Nanobody Design Against a Surface-Adhesin Protein E-Like Domain

The target was a surface-adhesin protein E-like domain-containing protein from Paraburkholderia.

Target sequence: MKKRIVLAMLVASAVAQAAEWQVVSLDATVNSAIEKTMLKRHGSHVLVWERRDYAKLQFTRQGDAYDEALMREDIDCANDTMKFLSMKMTAGGKEVSSVDQETPTMQIQPDSLAYSVERAVCTP

Starting nanobody, numbered sequentially rather than by an antibody scheme: QVQLQESGGGLVQAGGSLRLSCAASGRTFSIDYMGWFRQAPGTEREFVAAINTRYLNTYYADSVKGRFTISIDKAKNTVYLQMNSLKPEDTAVYYCAAIIVDYFFTNYYYWGQGTQVTVSS

Backbone model:
Amino acid sequence: MKKRIVLAMLVASAVAQAAEWQVVSLDATVNSAIEKTMLKRHGSHVLVWERRDYAKLQFTRQGDAYDEALMREDIDCANDTMKFLSMKMTAGGKEVSSVDQETPTMQIQPDSLAYSVERAVCTP
Amino acid sequence: QVQLQESGGGLVQAGGSLRLSCAASGRTFSIDYMGWFRQAPGTEREFVAAINTRYLNTYYADSVKGRFTISIDKAKNTVYLQMNSLKPEDTAVYYCAAIIVDYFFTNYYYWGQGTQVTVSS
């Protein structure tokens, strides 16, 4: 008589790794945070995800309205410049617009929101 | 660089109507949106309605949809807010806004002086 042995397989639960957001905004009109686990450094440049949550509704020139934006940014720590690589705009939890086109490079101004991001990602 | 002059506020009974006007002057060619915000005592200024000056598409807060209508007279650089079926919770100072959007998606707001709307029960 052959006995059938049925081996029960334990299903291991995978724990999804959560994003780690650091708040960097001091502006009462916008809450800004950067994502800490996905920073990428290329020489003096740091690639970072920033999320902004706006107190006031924001608009695109093309007629979209949004209250949250997720941006990919390129910060040049050596020259104090930055550009946006992409932006995803959300209203009520739904994407309403996206832009994958880079902006021109801009100089980071003292006491700006971009300066708060630069300080957060460029310090040792 | 943008000046805004509001008019049309006042006291009205619940269920009544008012029409607000806002005339823009100065650098009006650069304005991307005109709109209305409101603020009741002890609250933050909240969005009411906006109109894109080029494409004329409109936006409304959920609390005013179907009751309020925004429109623009481009020749006069004047925006209107027709407020119908007014409720006591519509009581606030109403501010006209002009909105300029830059290359970096920054919204710059220019504000009028405000006009009081009071809706009595």
């Amino acid at each position: 008589m052959k006995k059938r042995i049925v081996l029960a397989m334990l299903v291991a639960s995978a724990v999804a790794q959560a994003a780690e957001w650091q708040v960097v905004s001091l502006d009462a009109t916008v809450n800004s945070a950067i994502e800490k686990t996905m920073l990428k450094r290329h020489g003096s440049h740091v690639l970072v995800w920033e999320r902004r949550d706006y107190a006031k509704l924001q608009f695109t020139r093309q007629g979209d309205a949004y209250d949250e934006a997720l941006m990919r940014e390129d910060i040049d720590c050596a020259n104090d410049t930055m550009k946006f690589l992409s932006m995803k705009m959300t209203a009520g939890g739904k994407e309403v617009s996206s832009v994958d086109q880079e902006t021109p490079t801009m100089q980071i101004q003292p006491d700006s929101l971009a300066y708060s991001v630069e300080r957060a990602v460029c310090t040792p | 660089q943008v000046q805004l002059q509001e008019s049309g506020g006042g006291l009205v009974q619940a269920g009544g109507s008012l029409r607000l006007s806002c005339a823009a002057s100065g650098r009006t060619f650069s304005i991307d949106y005109m709109g209305w915000f409101r603020q009741a005592p002890g609250t933050e200024r909240e969005f009411v309605a906006a109109i894109n000056t080029r494409y004329l598409n409109t936006y409304y807060a959920d609390s005013v949809k179907g009751r309020f209508t925004i429109s623009i007279d481009k020749a006069k650089n004047t925006v209107y807010l027709q407020m119908n079926s007014l409720k006591p919770e519509d009581t606030a100072v109403y501010y006209c806004a002009a909105i300029i959007v830059d290359y970096f998606f920054t919204n710059y707001y220019y504000w009028g002086q405000g006009t009081q709307v009071t809706v009595s029960s």

All structures and binding effects described here came from computation, not experiment.

1. With Y59→I in CDR2, the binder was predicted to bind the target more tightly. Tyrosine had lain against the target's F59, G63, D64 and A65 and hydrogen-bonded to the G63 backbone, whereas isoleucine kept only the packing on F59 and G63. The benefit may have been indirect, since the binder's F104 and F105 gained backbone hydrogen bonds to the target's R52 and Y54. This candidate became the parent sequence.

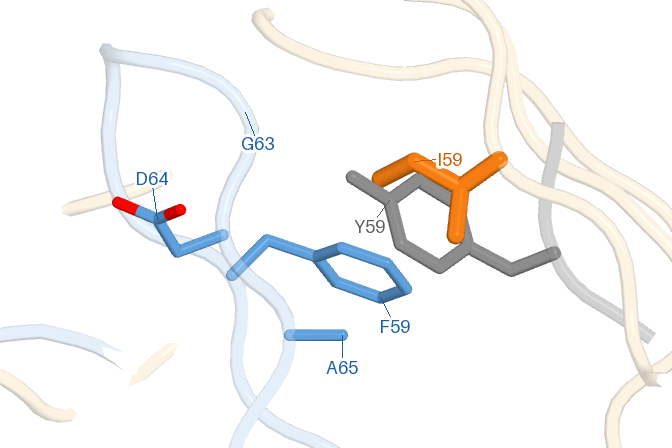
Y59→I, with the old side chain in gray, the new one in orange, and target residues F59, G63, D64 and A65 in blue. Throughout, dashed lines are the polar contacts of just the one model drawn; the description keeps to bonds found in a majority of the models.

2. The I59→L form of the binder gripped the target about as tightly in the model. Leucine still rested on the target's F59 but no longer reached G63, suggesting that the exact branching of this aliphatic side chain mattered little. The parent sequence kept isoleucine.

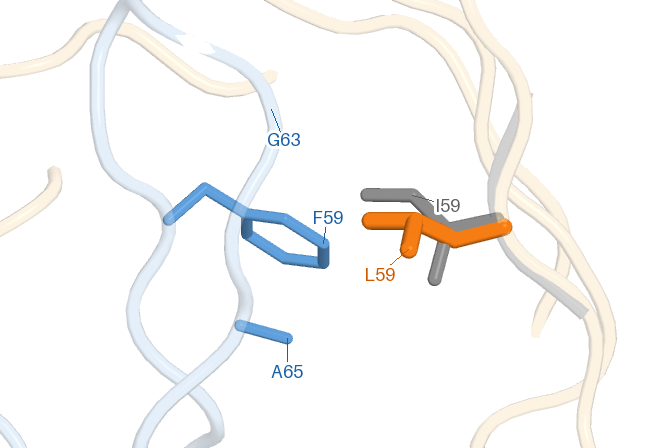
I59→L beside target residues F59, G63 and A65.

3. Applied to the parent sequence, F105→N in CDR3 was predicted to disfavor binding. Phenylalanine had packed against the target's M71, F84, M87 and T103. Asparagine kept only M87 of these, adding contact with T60 and a hydrogen bond to the R61 backbone. A small amide was probably a poor substitute for a ring among such hydrophobic neighbors, and the replacement was dropped.

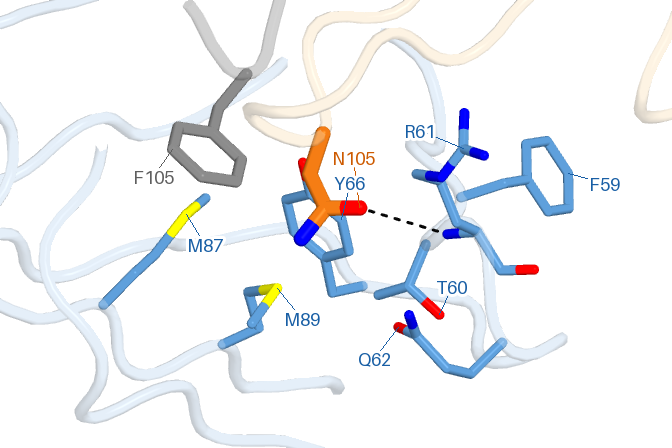
F105→N near target residues T60, R61, Y66 and M87.

4. When F104→Y was made in CDR3, predicted recognition of the target improved. Both rings lay on the target's F84 and M106, but tyrosine picked up T103 while giving up M82, A114 and a backbone hydrogen bond to R52. In CDR2, the binder's Y55 regained contact with the target's Q62. The added hydroxyl may have suited the partly polar edge of this patch, although it showed no hydrogen bond in this model. The replacement was carried forward.

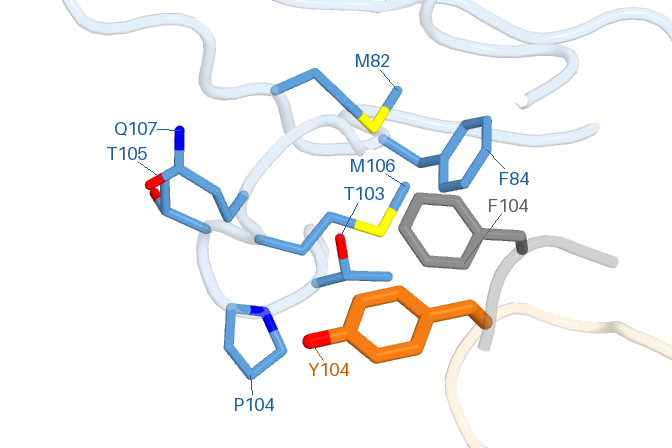
F104→Y among target residues M82, F84, T103 and M106.

5. On making Y103→W in CDR3, computed binding to the target went down. Tyrosine had rested on the target's P104, while tryptophan left it and only grazed R61 and M106. The binder's neighboring Y104 also lost the target's T103. The indole was perhaps too bulky to sit against the proline, and the parent sequence was retained.

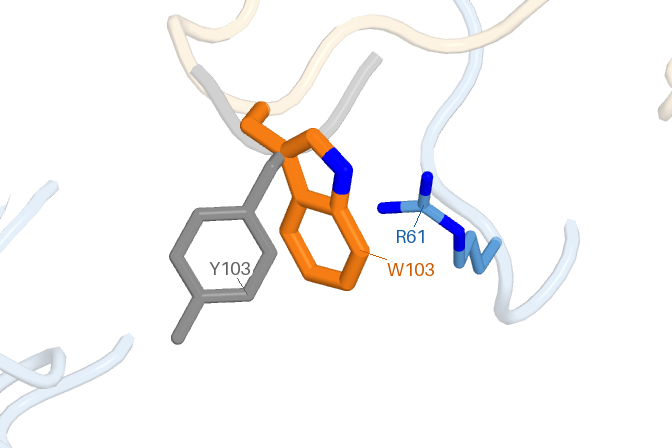
Y103→W near target residue R61, with the old binder laid onto the new pose.

6. With F105→I, the binder was predicted to bind less tightly. In the current parent sequence, the ring lay against the target's M87, M89 and V99; isoleucine lost all three and merely brushed R52, Y54 and L113. Together with the asparagine result, this suggested that the site needed the reach or flat face of a ring as well as hydrophobicity. Phenylalanine stayed.

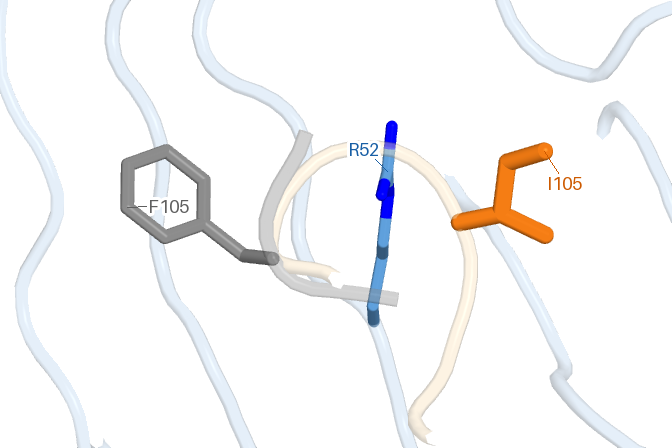
F105→I near target residue R52, with the old binder laid onto the new pose.

7. The V101→D form, altered in CDR3, had a far weaker predicted grip on the target. Valine had packed against the target's F59 and R61 and made a backbone hydrogen bond to R61. Aspartate hardly met either and formed no salt bridge with the arginine. The site seemed to want compact nonpolar packing, where a carboxylate would shed water for little return. The candidate was set aside.

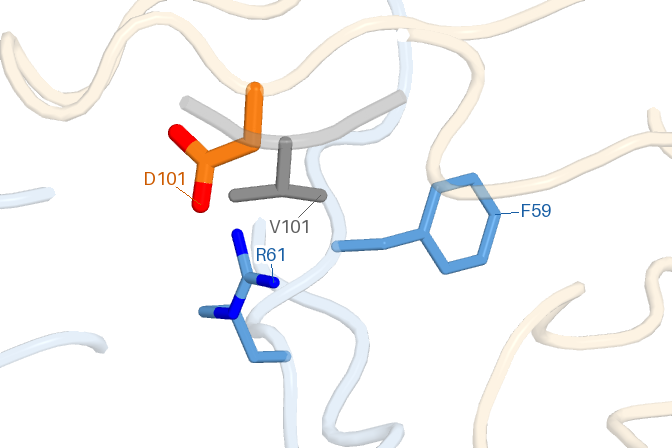
V101→D beside target residues F59 and R61.

8. Introduced into the parent sequence, Y103→I favored binding in the prediction. Isoleucine rested on the target's P104 just as tyrosine had, so a smaller hydrophobe evidently sufficed there. Meanwhile, the target's R61 lost both its salt bridge with the binder's D32 and its unfavorable proximity to the binder's positively charged R54. Relief of that repulsion may have helped, but the contacts did not settle the cause. This became the new parent sequence.

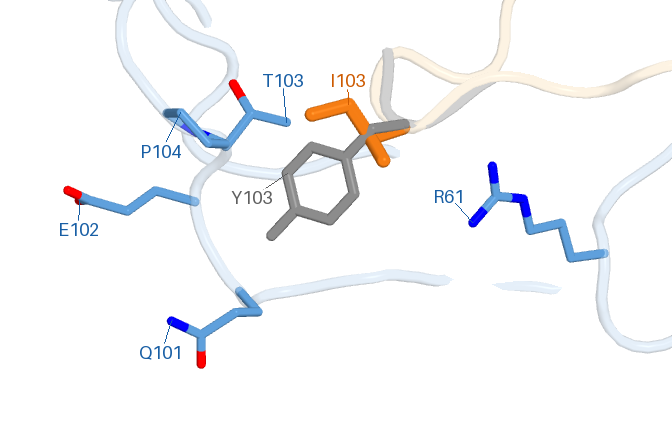
Y103→I near target residues R61, T103 and P104.

9. Once N107→M was made in CDR3, predicted recognition deteriorated sharply. Asparagine had packed against the target's Q58 and hydrogen-bonded to the backbone of F59, on a strand. The methionine candidate could not be placed reliably, so its contacts were unknown. A longer, nonpolar side chain plausibly fitted badly so close to the target's backbone, and asparagine was kept.

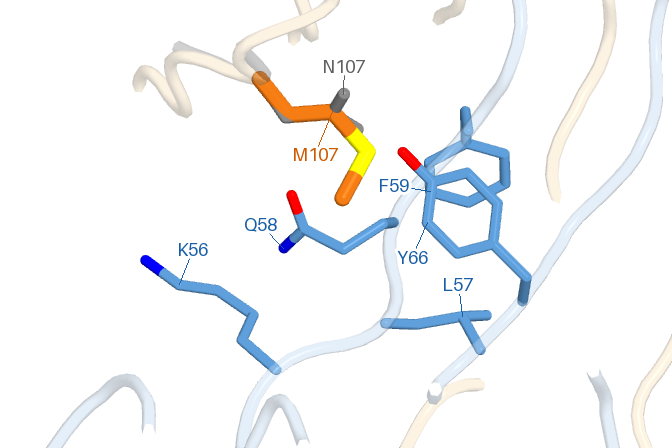
N107→M near target residues Q58, F59 and Y66, with the variant laid onto the earlier design's pose.

10. With Y33→V in CDR1, computed binding went up. Tyrosine had covered the target's F59, T60 and G63 and hydrogen-bonded to the backbone at T60, G63 and D64. Valine touched only F59, which also lost contact with the binder's I59 and V101. These losses did not explain the gain, though a smaller side chain might have eased crowding. Valine entered the parent sequence.

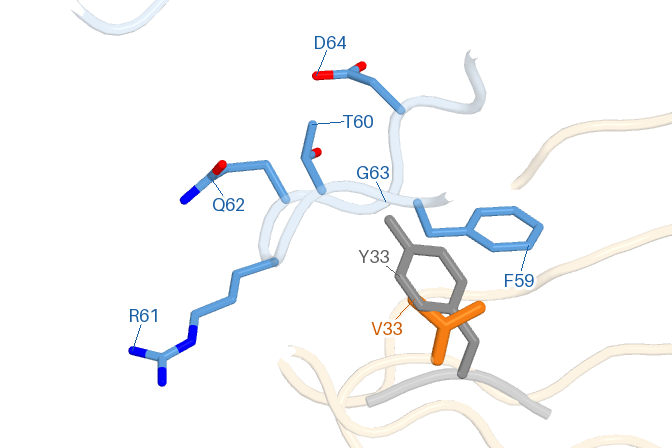
Y33→V against target residues F59, T60, G63 and D64.

11. Carrying V101→Y, the binder was expected to bind much less tightly. Valine had contacted only the target's R61, whereas tyrosine packed on F59, T60 and R61 and hydrogen-bonded to the backbone of the latter two. Further along CDR3, however, the binder's I103 and Y104 both lost their hold on the target's P104. The large ring probably made its contacts at the cost of displacing the loop, and it was not kept.

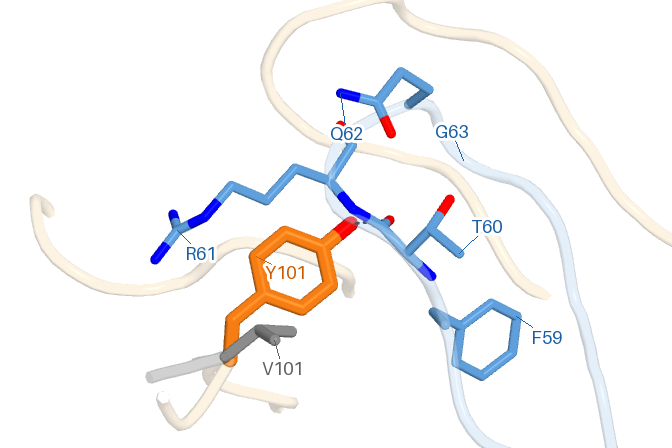
V101→Y beside target residues F59, T60 and R61.

12. The Y104→W form gripped the target about as tightly, according to the model. Tryptophan reproduced tyrosine's packing on the target's F84, T103, P104 and M106, along with its hydrogen bond to the P104 backbone. Both are aromatic hydrogen-bond donors, which likely made them interchangeable here. The parent sequence kept tyrosine.

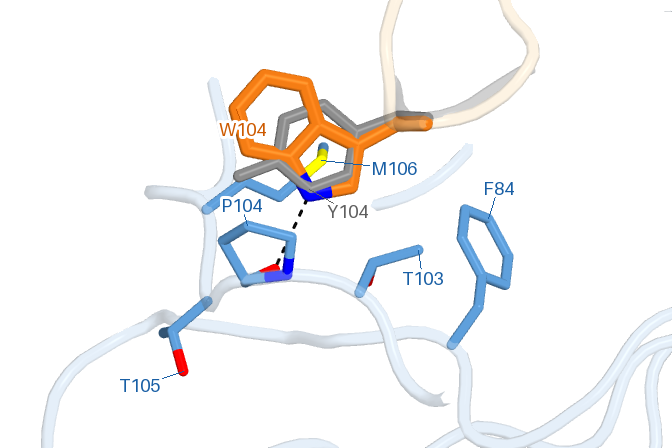
Y104→W against target residues F84, T103, P104 and M106.

13. Applied at the base of CDR3, I99→F strongly disfavored predicted binding. Isoleucine had packed against the target's F59, and with phenylalanine no trustworthy arrangement of the complex emerged. With the binder's V33 and A50 also gathered around that target ring, there may have been no room for another. Isoleucine was retained.

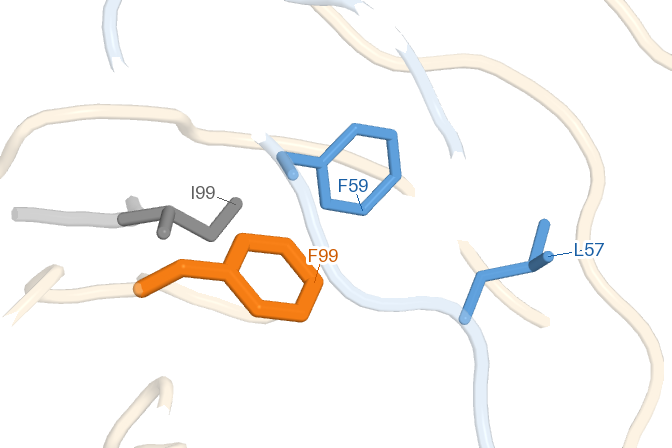
I99→F beside target residues L57 and F59.

14. When N107→H was made, modelled recognition of the target became far poorer. Histidine kept asparagine's packing on the target's Q58 and hydrogen bond to the F59 backbone, and even added a hydrogen bond to Q58 and packing on F59. The contacts therefore did not account for the loss. As with methionine, anything larger than asparagine may have been a strained fit, and the replacement was discarded.

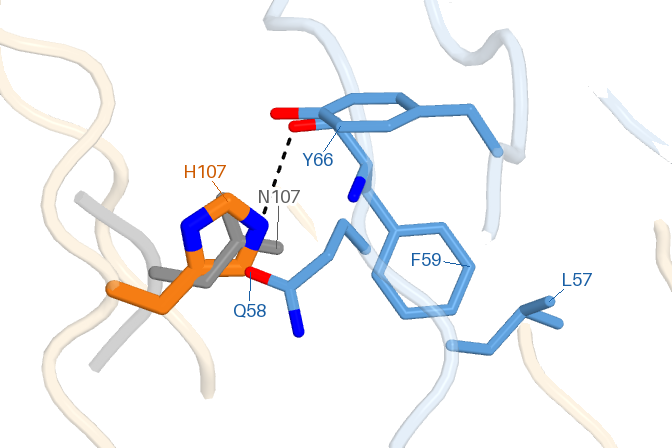
N107→H near target residues Q58, F59 and Y66.

15. On making Y104→Q, predicted binding fell steeply. Of tyrosine's four target partners, glutamine kept only M106, losing F84, T103 and P104 together with the hydrogen bond to the proline's backbone. A flexible hydrogen-bond donor apparently could not stand in for the ring's broad surface, so tyrosine remained.

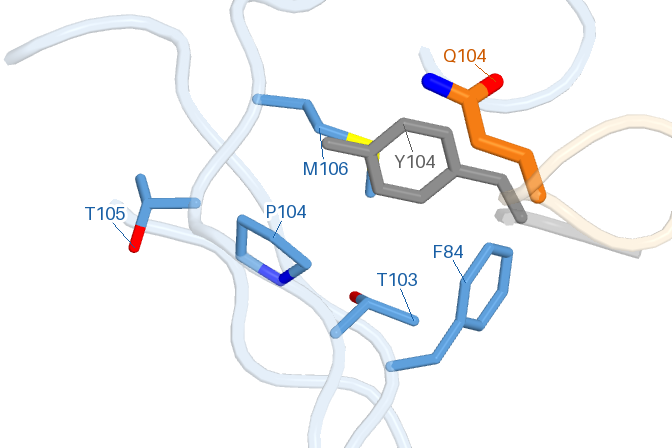
Y104→Q near target residues F84, T103, P104 and M106.

16. With Y104→D, the binder was predicted to bind far less tightly. Aspartate likewise touched only the target's M106, and the binder's adjacent F105 lost the target's V99. Since neutral glutamine had also fared poorly, the missing ring was a likelier common cause than the charge. The parent sequence was unchanged.

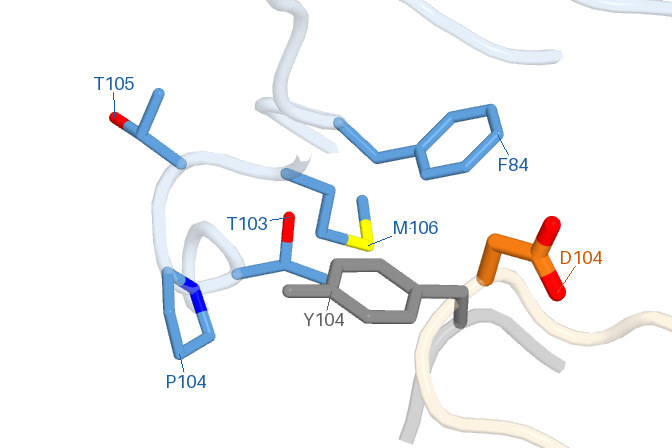
Y104→D near target residues F84, T103, P104 and M106.

The best design overall was candidate 10, which combined Y33→V, Y59→I, Y103→I and F104→Y. It was predicted to bind far better than the starting nanobody, with a confidently modelled interface.

Final sequence: QVQLQESGGGLVQAGGSLRLSCAASGRTFSIDVMGWFRQAPGTEREFVAAINTRYLNTIYADSVKGRFTISIDKAKNTVYLQMNSLKPEDTAVYYCAAIIVDIYFTNYYYWGQGTQVTVSS

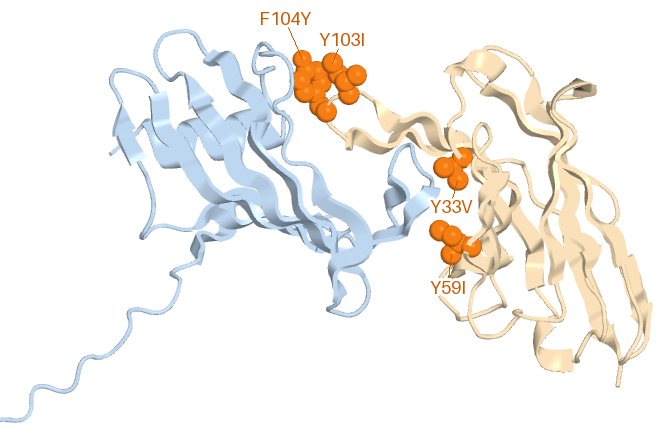
The final complex, with the target in pale blue, the binder in pale orange and the side chains that differ from the start as orange spheres.

The predictions favored a binder that held two parts of this target. Along the target's K56 to A65, they favored compact nonpolar side chains: binder V33 and I99 on target F59, binder V101 on target R61, and isoleucine or leucine at binder position 59. A small amide at binder position 107, hydrogen-bonded to the target's F59 backbone, outperformed both alternatives. The binder's F47, A50, N52, Y55, N57 and Y109 also contacted this stretch but were never varied.

On the second, largely hydrophobic surface, the predictions favored tyrosine or tryptophan at binder position 104, covering the target's F84, T103, P104 and M106. They also favored phenylalanine at binder position 105, against the target's M87 and V99, and isoleucine at 103, against its P104. They argued against extra bulk at binder positions 99, 101, 103 and 107, an acid at 101, and loss of the ring at 104 or 105. Additional hydrogen bonds were no guarantee of tighter predicted binding when the side chain did not suit its site.